Substitutions in a minibinder against a Nonomuraea STAS domain-containing protein

The target was a STAS domain-containing protein from Nonomuraea, taken as this sequence: MRSGLRIDTIRHLHCTVLRASGDLDHAGRERFSSCLNAVWNWSQGPVLVFDLGDLDFYDSSVIGVLAMAMQRMEDEDADGRIIVVRPSRHLLEVLRLTDLLSRVELRGSVEEAVAELTLEAEAPATCSRSSRRR

The starting design was an 88-residue minibinder: NEEDEEALENLREGVEDWLELLQKVVENSEKRPKEDIEELFELIKEDFASSEDYYKEKLEDYKDDVREIIERANKLLRKLRKKYEESQ

Folding the sequences together gives this model.
């Protein structure tokens, strides 16, 4: 059983989706690094959505990719966000047990993440809940 | 061959990454329930087993090498677990 890593980059108005499929091992880590460099938005911190639902195999390299993005955001003092979609049950438990869930957001689907980001971007800055809909 | 030797090195590095992550969590485990730390040890052991299956299938002519890497990884995992238990 042999499969390679494929990374699809999908740009949306308020985020960039990195969809991984196949096998993510240590050799694939450099490919993810290159993809992160290509999609990084210098003018504001990036909003990155990692869709991991089509991975057949992964090792610690998935944690390394997330940590690399987190470290770069800290180094650049960027106000970026990391959203993970469709992690395996195993990855979710590792994220929970290593406290990485405090630094990433989870969503059920790319569509859900994109919809929520759009709503956040369209919300009026000065509007309060009490002044809407009387 | 050269591609297979690179894949074995990737396995070694992946194992080392898991052990390094675990060591960091253990070193910062003062406020975490012991059960959570024990669960993390079991999850990483399962990852070593999954990696062994994956690399043995990928590297048919190197199955003994894969087994030896994973055996060493499990030995180091047990050492770290013992150190954690002694610190409790």
């Amino acid at each position: 059983m042999r499969s390679g890593l494929r990374i699809d980059t999908i740009r949306h108005l308020h985020c960039t989706v990195l969809r991984a499929s196949g096998d993510l091992d240590h050799a694939g880590r450099e490919r993810f690094s290159s993809c992160l460099n290509a999609v990084w938005n210098w003018s504001q911190g990036p909003v990155l959505v990692f869709d991991l639902g089509d991975l057949d195999f992964y090792d610690s390299s998935v944690i390394g990719v997330l940590a690399m993005a987190m470290q770069r955001m800290e180094d650049e003092d960027a106000d970026g966000r990391i959203i993970v979609v469709r992690p395996s049950r195993h990855l979710l438990e590792v994220l929970r047990l290593t406290d990485l869930l405090s630094r990433v957001e989870l969503r059920g689907s790319v569509e859900e993440a994109v919809a929520e980001l759009t709503l956040e971007a369209e919300a009026p800055a000065t509007c309060s809940r009490s002044s809407r809909r009387r | 061959n050269e591609e297979d030797e690179e894949a074995l090195e990737n396995l070694r590095e992946g194992v080392e990454d898991w052990l390094e992550l675990l060591q960091k969590v253990v070193e910062n485990s003062e406020k975490r329930p012991k059960e959570d730390i024990e669960e993390l040890f079991e999850l990483i052991k399962e990852d070593f087993a999954s990696s062994e299956d994956y690399y043995k299938e990928k590297l048919e002519d190197y199955k003994d090498d894969v087994r030896e890497i994973i055996e060493r990884a499990n030995k180091l995992l047990r050492k770290l677990r013992k150190k954690y238990e002694e610190s409790q």

All structures and effects on binding were predicted by computation, not measured.

The first candidate carried W18Y, in helix 1 of the binder, where the tryptophan had rested against target D59, S60 and V94. With W18Y in place, predicted binding was about the same as for the parent sequence, which was kept. The tyrosine retained only the S60 contact, while binder Y54 gained a hydrogen bond to target D25 and binder D17 lost one to target H26. A somewhat smaller aromatic ring apparently sufficed.

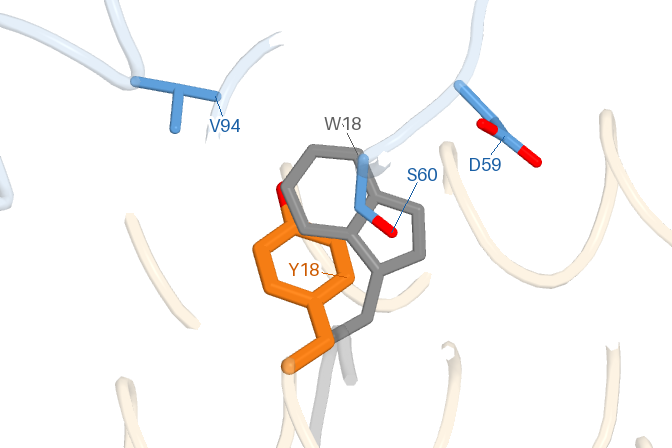
W18Y beside target D59, S60 and V94, with the old side chain gray, the new one orange and target residues blue. Only one of the repeated predictions is pictured each time, with dashes for its possible hydrogen bonds; the text goes by what most predictions agree on, which may be fewer bonds.

Y54L replaced a helix 2 tyrosine that had hydrogen-bonded to target D23 and lain against both D23 and F57. This variant was expected to bind far more weakly than the parent sequence. It could not be placed reliably on the target, so there were no new contacts to read. Leucine probably lacked the flat, polar ring suited to a phenylalanine next to an aspartate.

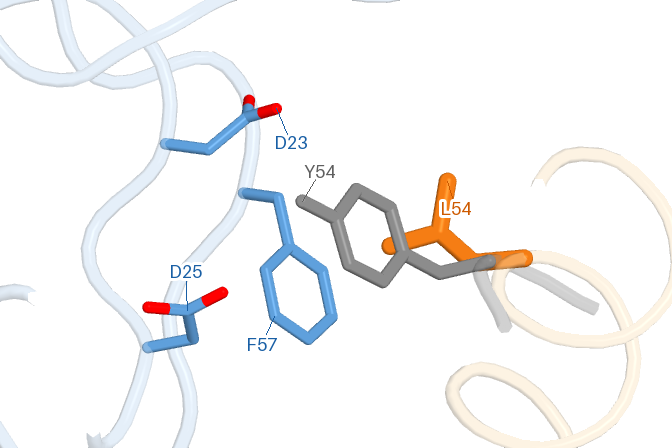
Y54L laid onto the parent's pose, with target D23, D25 and F57.

The next candidate combined L21F in helix 1 with D36N and L43G in helix 2. Binder L21 had touched target T98, D36 had touched target L97, and L43 had met target H90 and E93, with a backbone hydrogen bond to H90. Modelled binding after these substitutions was much weaker, and no dependable complex emerged. Glycine may have cost both packing and helix stability, but its effect could not be separated from the others.

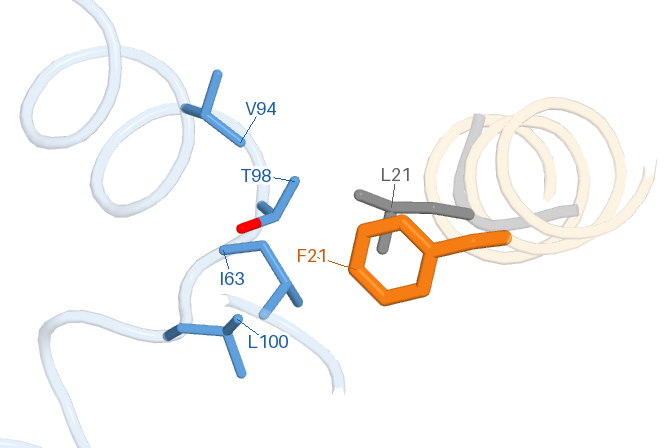
L21F superimposed on the parent's pose, with target I63, V94, T98 and L100.

E13Y changed a helix 1 glutamate that had leaned on target H26 and hydrogen-bonded to it. Taken alone, the substitution was predicted to tighten binding, and it entered the parent sequence. Y13 lay against H26 without a hydrogen bond. Binder D17 also lost its bond to that histidine, while binder Y55 gained one to target D25. An aromatic face may have served H26 better than polar contacts did.

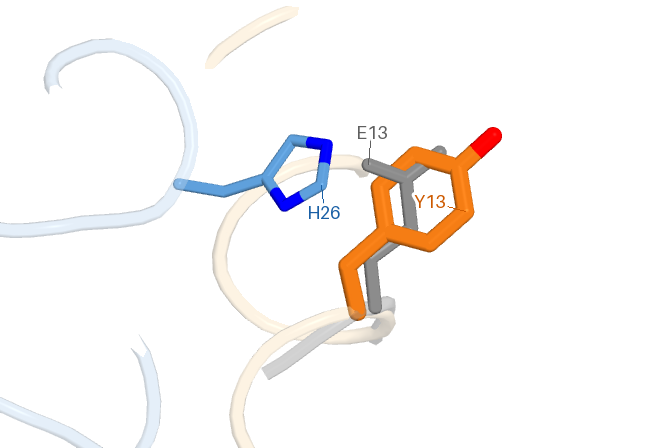
E13Y next to target H26.

D47E, S51E and Y55Q came together in helix 2. Binder D47 had hydrogen-bonded to target H90, S51 had grazed target F57 and D59, and Y55 had hydrogen-bonded to target D25. Judged against the parent sequence, the set greatly diminished computed binding. The binder's position became uncertain. A new carboxylate near target D59 and the loss of the Y55 ring were both plausible causes, though neither was isolated here.

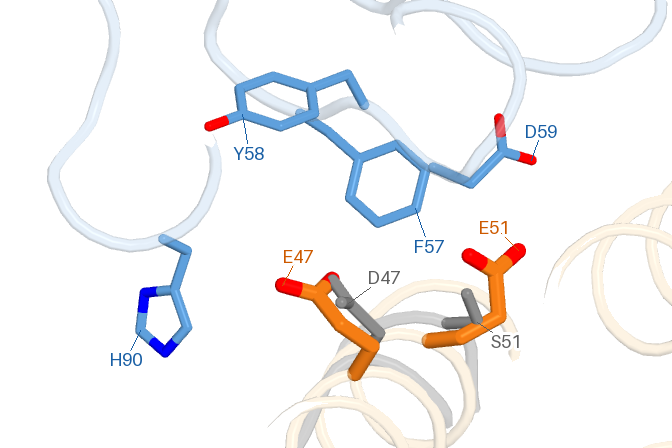
D47E and S51E with target F57, Y58, D59 and H90.

L21Y put a large aromatic residue where the helix 1 leucine had met target T98. The prediction marked it as probably a much worse binder. Y21 still reached T98 and binder L43 picked up target L97, but salt bridges from binder R32 to target D99 and from binder D36 to target R96 disappeared. The extra bulk may have shifted how this end of the interface sat.

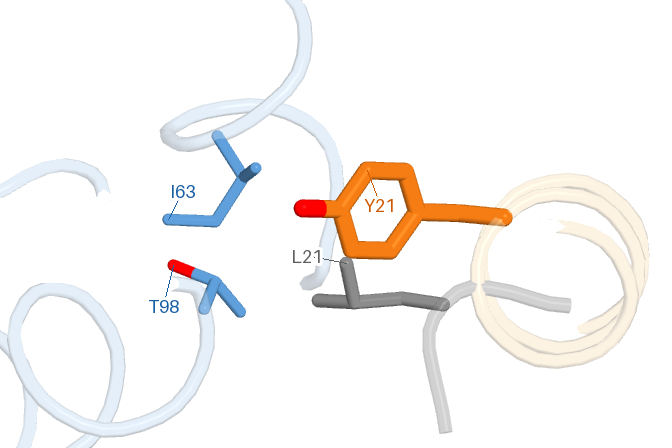
L21Y near target I63 and T98.

Y55R exchanged the helix 2 tyrosine that had hydrogen-bonded to target D25. With arginine in place, predicted binding was weaker than for the parent sequence. R55 formed a salt bridge with D25, and binder E3 and N10 gained contacts with target R2 and A27, respectively. These gains did not explain the result, although an exposed ion pair may have been poor compensation for a rigid ring.

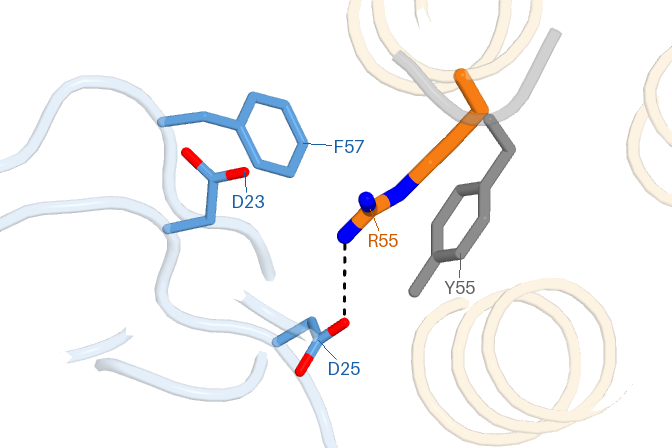
Y55R with target D23, D25 and F57.

Another candidate altered helix 1 with E6L, N10W and V25H. Binder E6 had made no lasting target contact, N10 had rested on target H26, and V25 on target T98. The variant was expected to bind much more weakly than the parent sequence. Binder H25 kept T98 and hydrogen-bonded to its backbone, but neither L6 nor W10 engaged the target consistently, and binder Y55 lost its bond to target D25. The added hydrophobic surface seemed to find no partner, though no single substitution could be blamed.

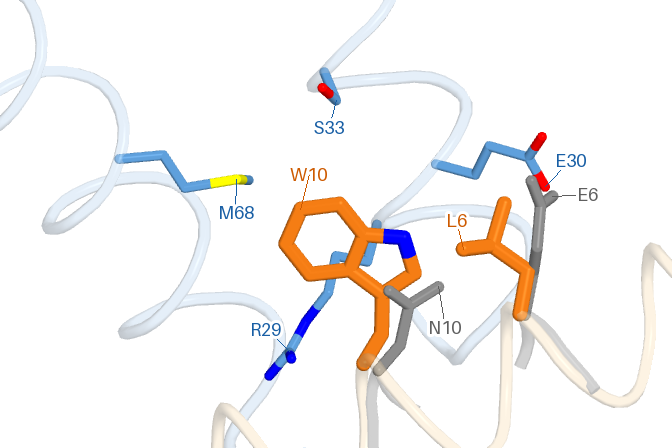
N10W and E6L, with the old binder laid onto the new pose and target R29, E30, S33 and M68 drawn.

L76K replaced a helix 3 leucine that had no regular contact with the target. Computed binding after this substitution was much stronger, and K76 joined Y13 in the parent sequence. The lysine did not engage the target either, and the only contact change was the loss of the salt bridge from binder D36 to target R96. The contacts therefore offered no explanation, and an effect on the binder's own fold or surface remained a conjecture.

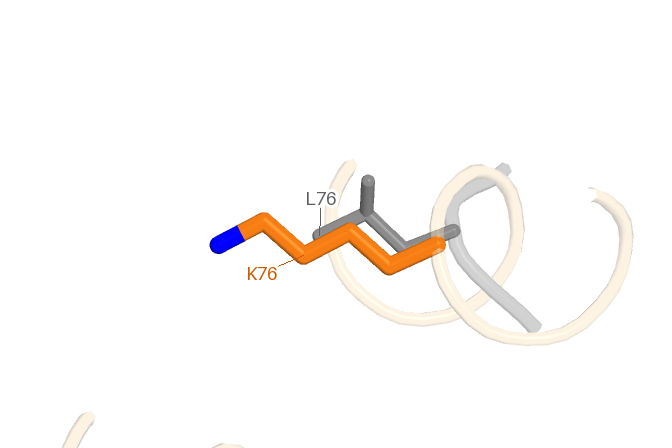
L76K, with no target residue close enough to be drawn.

Y54K placed a positive charge where the binder's tyrosine had hydrogen-bonded to target D23 and pressed against D23 and F57. Relative to the parent sequence, it sharply reduced predicted binding. No trustworthy arrangement of the complex was found. Together with Y54L, this suggested that the site needed a ring, which neither an aliphatic side chain nor a charge complementary to D23 could replace.

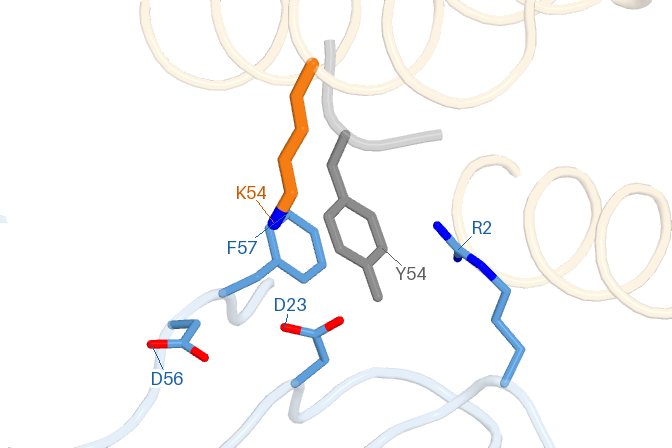
Y54K among target R2, D23, D56 and F57.

D4Y and G14S in helix 1 were tried with E39D in helix 2. Binder D4 had no consistent partner, and G14 had made a backbone hydrogen bond to target S60. Binder E39 had formed a salt bridge with target R96 and touched L97, close to the like charge of target E93. This candidate was modelled as probably a far poorer binder. S14 kept the backbone bond and added hydrogen bonds to target D59 and S60, while Y4 stayed unengaged. The shorter D39 lost the salt bridge and only brushed L97, and binder Y55 lost target D25 and F57. Serine may have crowded a close approach, or aspartate may have fallen short. Either way, the extra hydrogen bonds did not compensate.

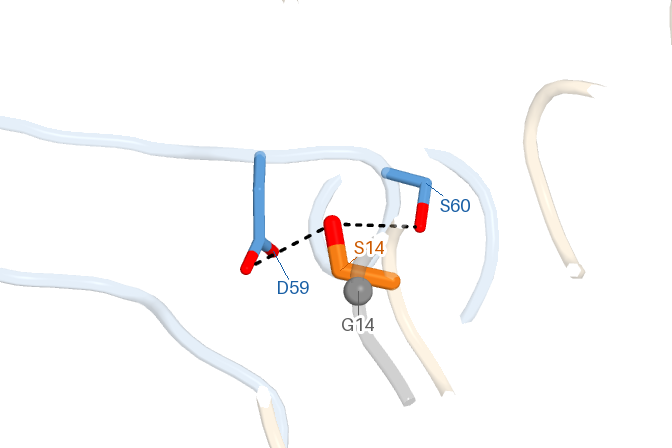
G14S beside target D59 and S60.

S51R enlarged a helix 2 serine that sat against target F57. On its own, the substitution was predicted to leave the binder far less tightly bound than the parent sequence. The model gave no settled placement. Arginine was probably too large for the space, a reading consistent with the earlier candidate containing S51E, another longer side chain but of opposite charge.

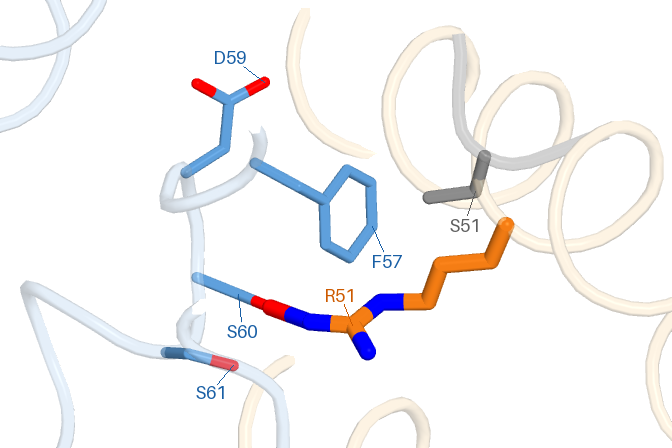
S51R with target F57, D59, S60 and S61.

W18H changed the helix 1 tryptophan, which by then contacted target D59, S60, I63 and V94. With histidine in place, modelled binding was much weaker than for the parent sequence. Its contacts could not be assigned with confidence. Since tyrosine had been tolerated in an earlier parent, histidine was probably too small and polar to cover this partly hydrophobic patch.

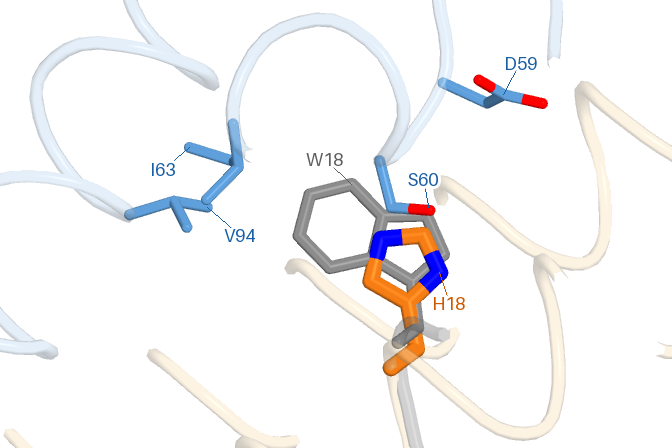
W18H with target D59, S60, I63 and V94.

D4V replaced an aspartate near the start of helix 1 that had no persistent target contact. The variant was expected to bind more weakly than the parent sequence. Valine found no partner either, and a new contact between binder R32 and target L97 did not account for the decline. Aspartate often stabilizes the amino end of a helix, so the cost may have lain within the binder.

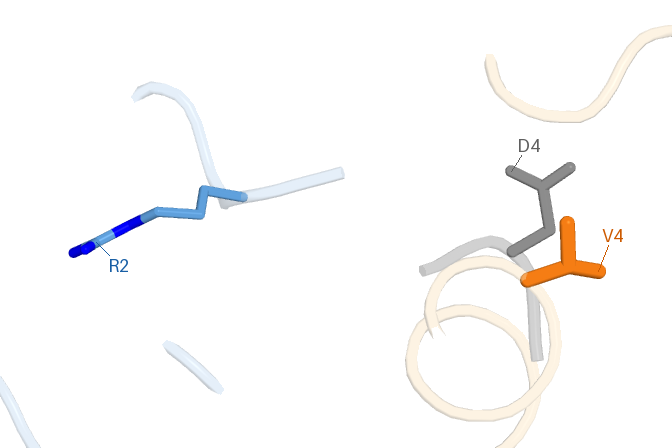
D4V and target R2.

N10T in helix 1 was combined with L40A and E46D in helix 2. Binder N10 had contacted target H26, L40 had spanned target L97 and T98, and E46 had only skimmed target H90. Predicted binding afterwards was far weaker. T10 touched target D25 and H26, A40 kept only L97, and D46 made no regular contact. Binder R32 gained contacts with target L97 and the R96 backbone, whereas binder Y55 lost target D25 and F57. Thinner packing at position 40 or competition from T10 for D25 could each have contributed.

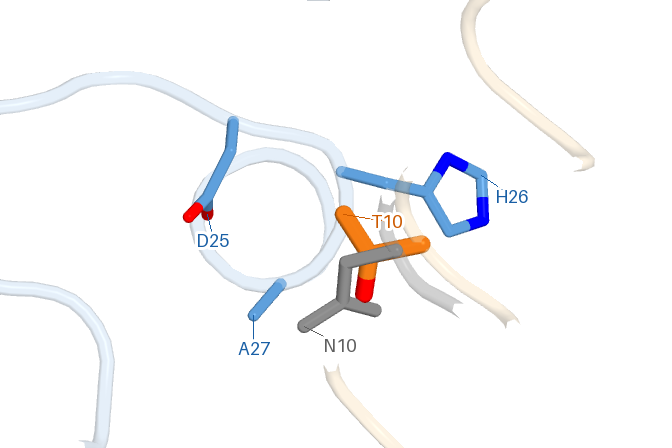
N10T near target D25, H26 and A27.

E3F and N10F in helix 1 were tested alongside L43Q in helix 2. Binder E3 had just reached target R2, N10 had rested on target H26, and L43 had nestled among target H90, E93 and V94. Judged against the parent sequence, the combination greatly diminished expected binding. It yielded no reliable bound structure. A polar glutamine may have spoiled the packing against V94, but the phenylalanines could also have been responsible.

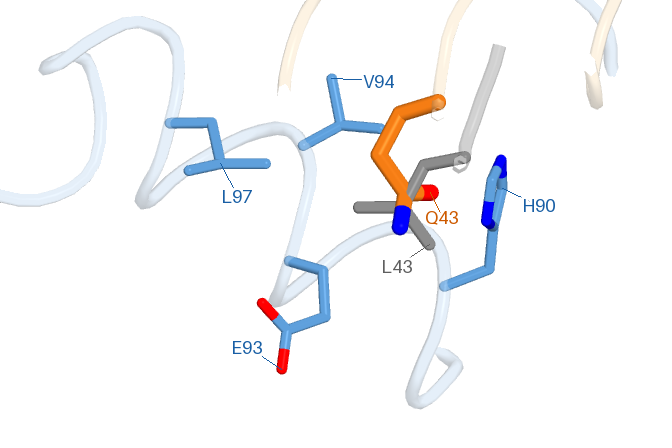
L43Q with target H90, E93, V94 and L97.

Y13E restored the original glutamate where the binder's tyrosine had lain against target H26. The result was computed to be probably a much worse binder than the parent sequence. E13 still touched H26, but binder Y55 lost its hydrogen bond to target D25 and its contact with F57. This mirrored E13Y and suggested that the ring at position 13 also helped seat Y55 on the target.

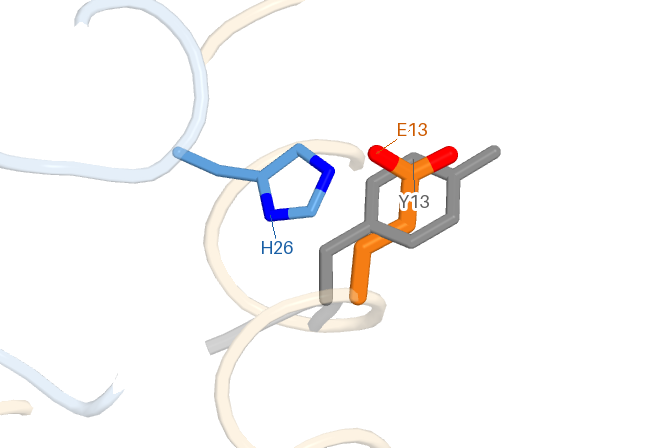
Y13E next to target H26.

E39R, Y54H and E57K were introduced together in helix 2. Binder E39 had paired with target R96 and touched L97 while lying near the acidic E93. Binder Y54 had contacted target D23 and F57, with a hydrogen bond to D23, and binder E57 had no stable partner. Taken as a whole, the variant was predicted to bind more tightly than the parent sequence, and all three substitutions were kept. R39 formed a salt bridge with target E93 and retained L97, H54 stayed against D23 and F57 without the hydrogen bond, and K57 remained unengaged. Turning repulsion from E93 into attraction was a plausible cause, but none of the three was tested alone.

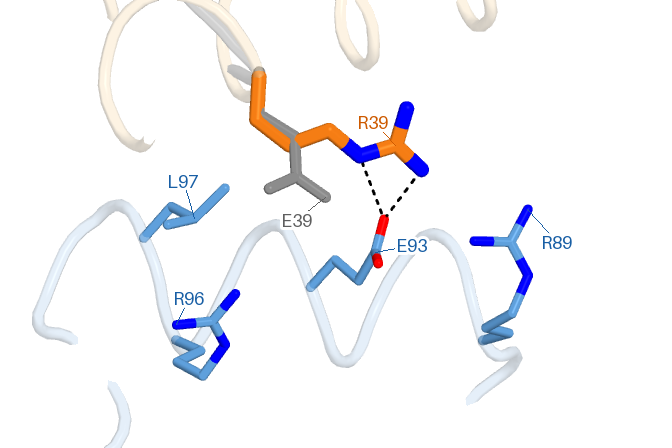
E39R with target R89, E93, R96 and L97.

That candidate was the best overall. It carried E13Y, E39R, Y54H, E57K and L76K, had a confidently modelled interface, and was predicted to bind far better than the starting design.

Its sequence was: NEEDEEALENLRYGVEDWLELLQKVVENSEKRPKEDIERLFELIKEDFASSEDHYKKKLEDYKDDVREIIERANKKLRKLRKKYEESQ

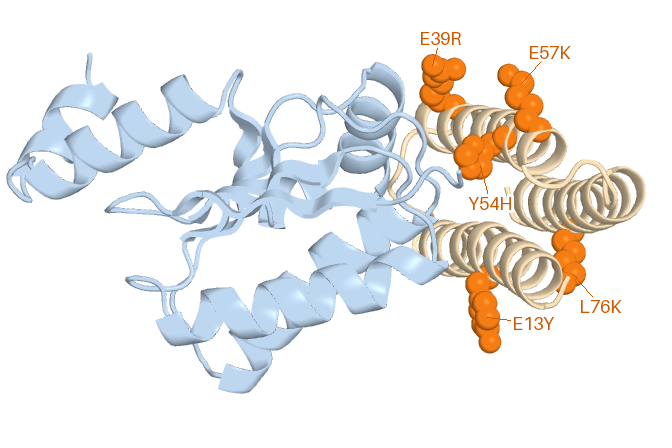
The whole final complex, with the target pale blue, the binder pale orange and side chains that differ from the start as orange spheres.

The predictions favored an interface carried by binder helices 1 and 2. On helix 1, they preferred tyrosine to glutamate at position 13, against target H26, and a large aromatic residue at 18, where tryptophan covered target D59, S60, I63 and V94. Leucine suited position 21, against target T98, better than tyrosine did. The best design also kept G14 close to target S60, D17 paired with target R29, and loop residue R32 bonded to the backbone of target L97, though none of these was tested individually.

On helix 2, the predictions favored a small residue at 51 and rings at 54 and 55, gathered around target F57, D23 and D25. Tyrosine or histidine served at 54, and tyrosine at 55. Leucines at 40 and 43 along the target's H90 to T98 stretch, and arginine at 39 facing target E93, had support only from combined substitutions. Away from the interface, lysine at 76 and aspartate at 4 were preferred for reasons the contacts did not reveal. The changes to avoid, by these predictions, were added bulk at 21 or 51, histidine at 18, and removal of the rings at 13, 54 or 55, even when the replacement offered a salt bridge.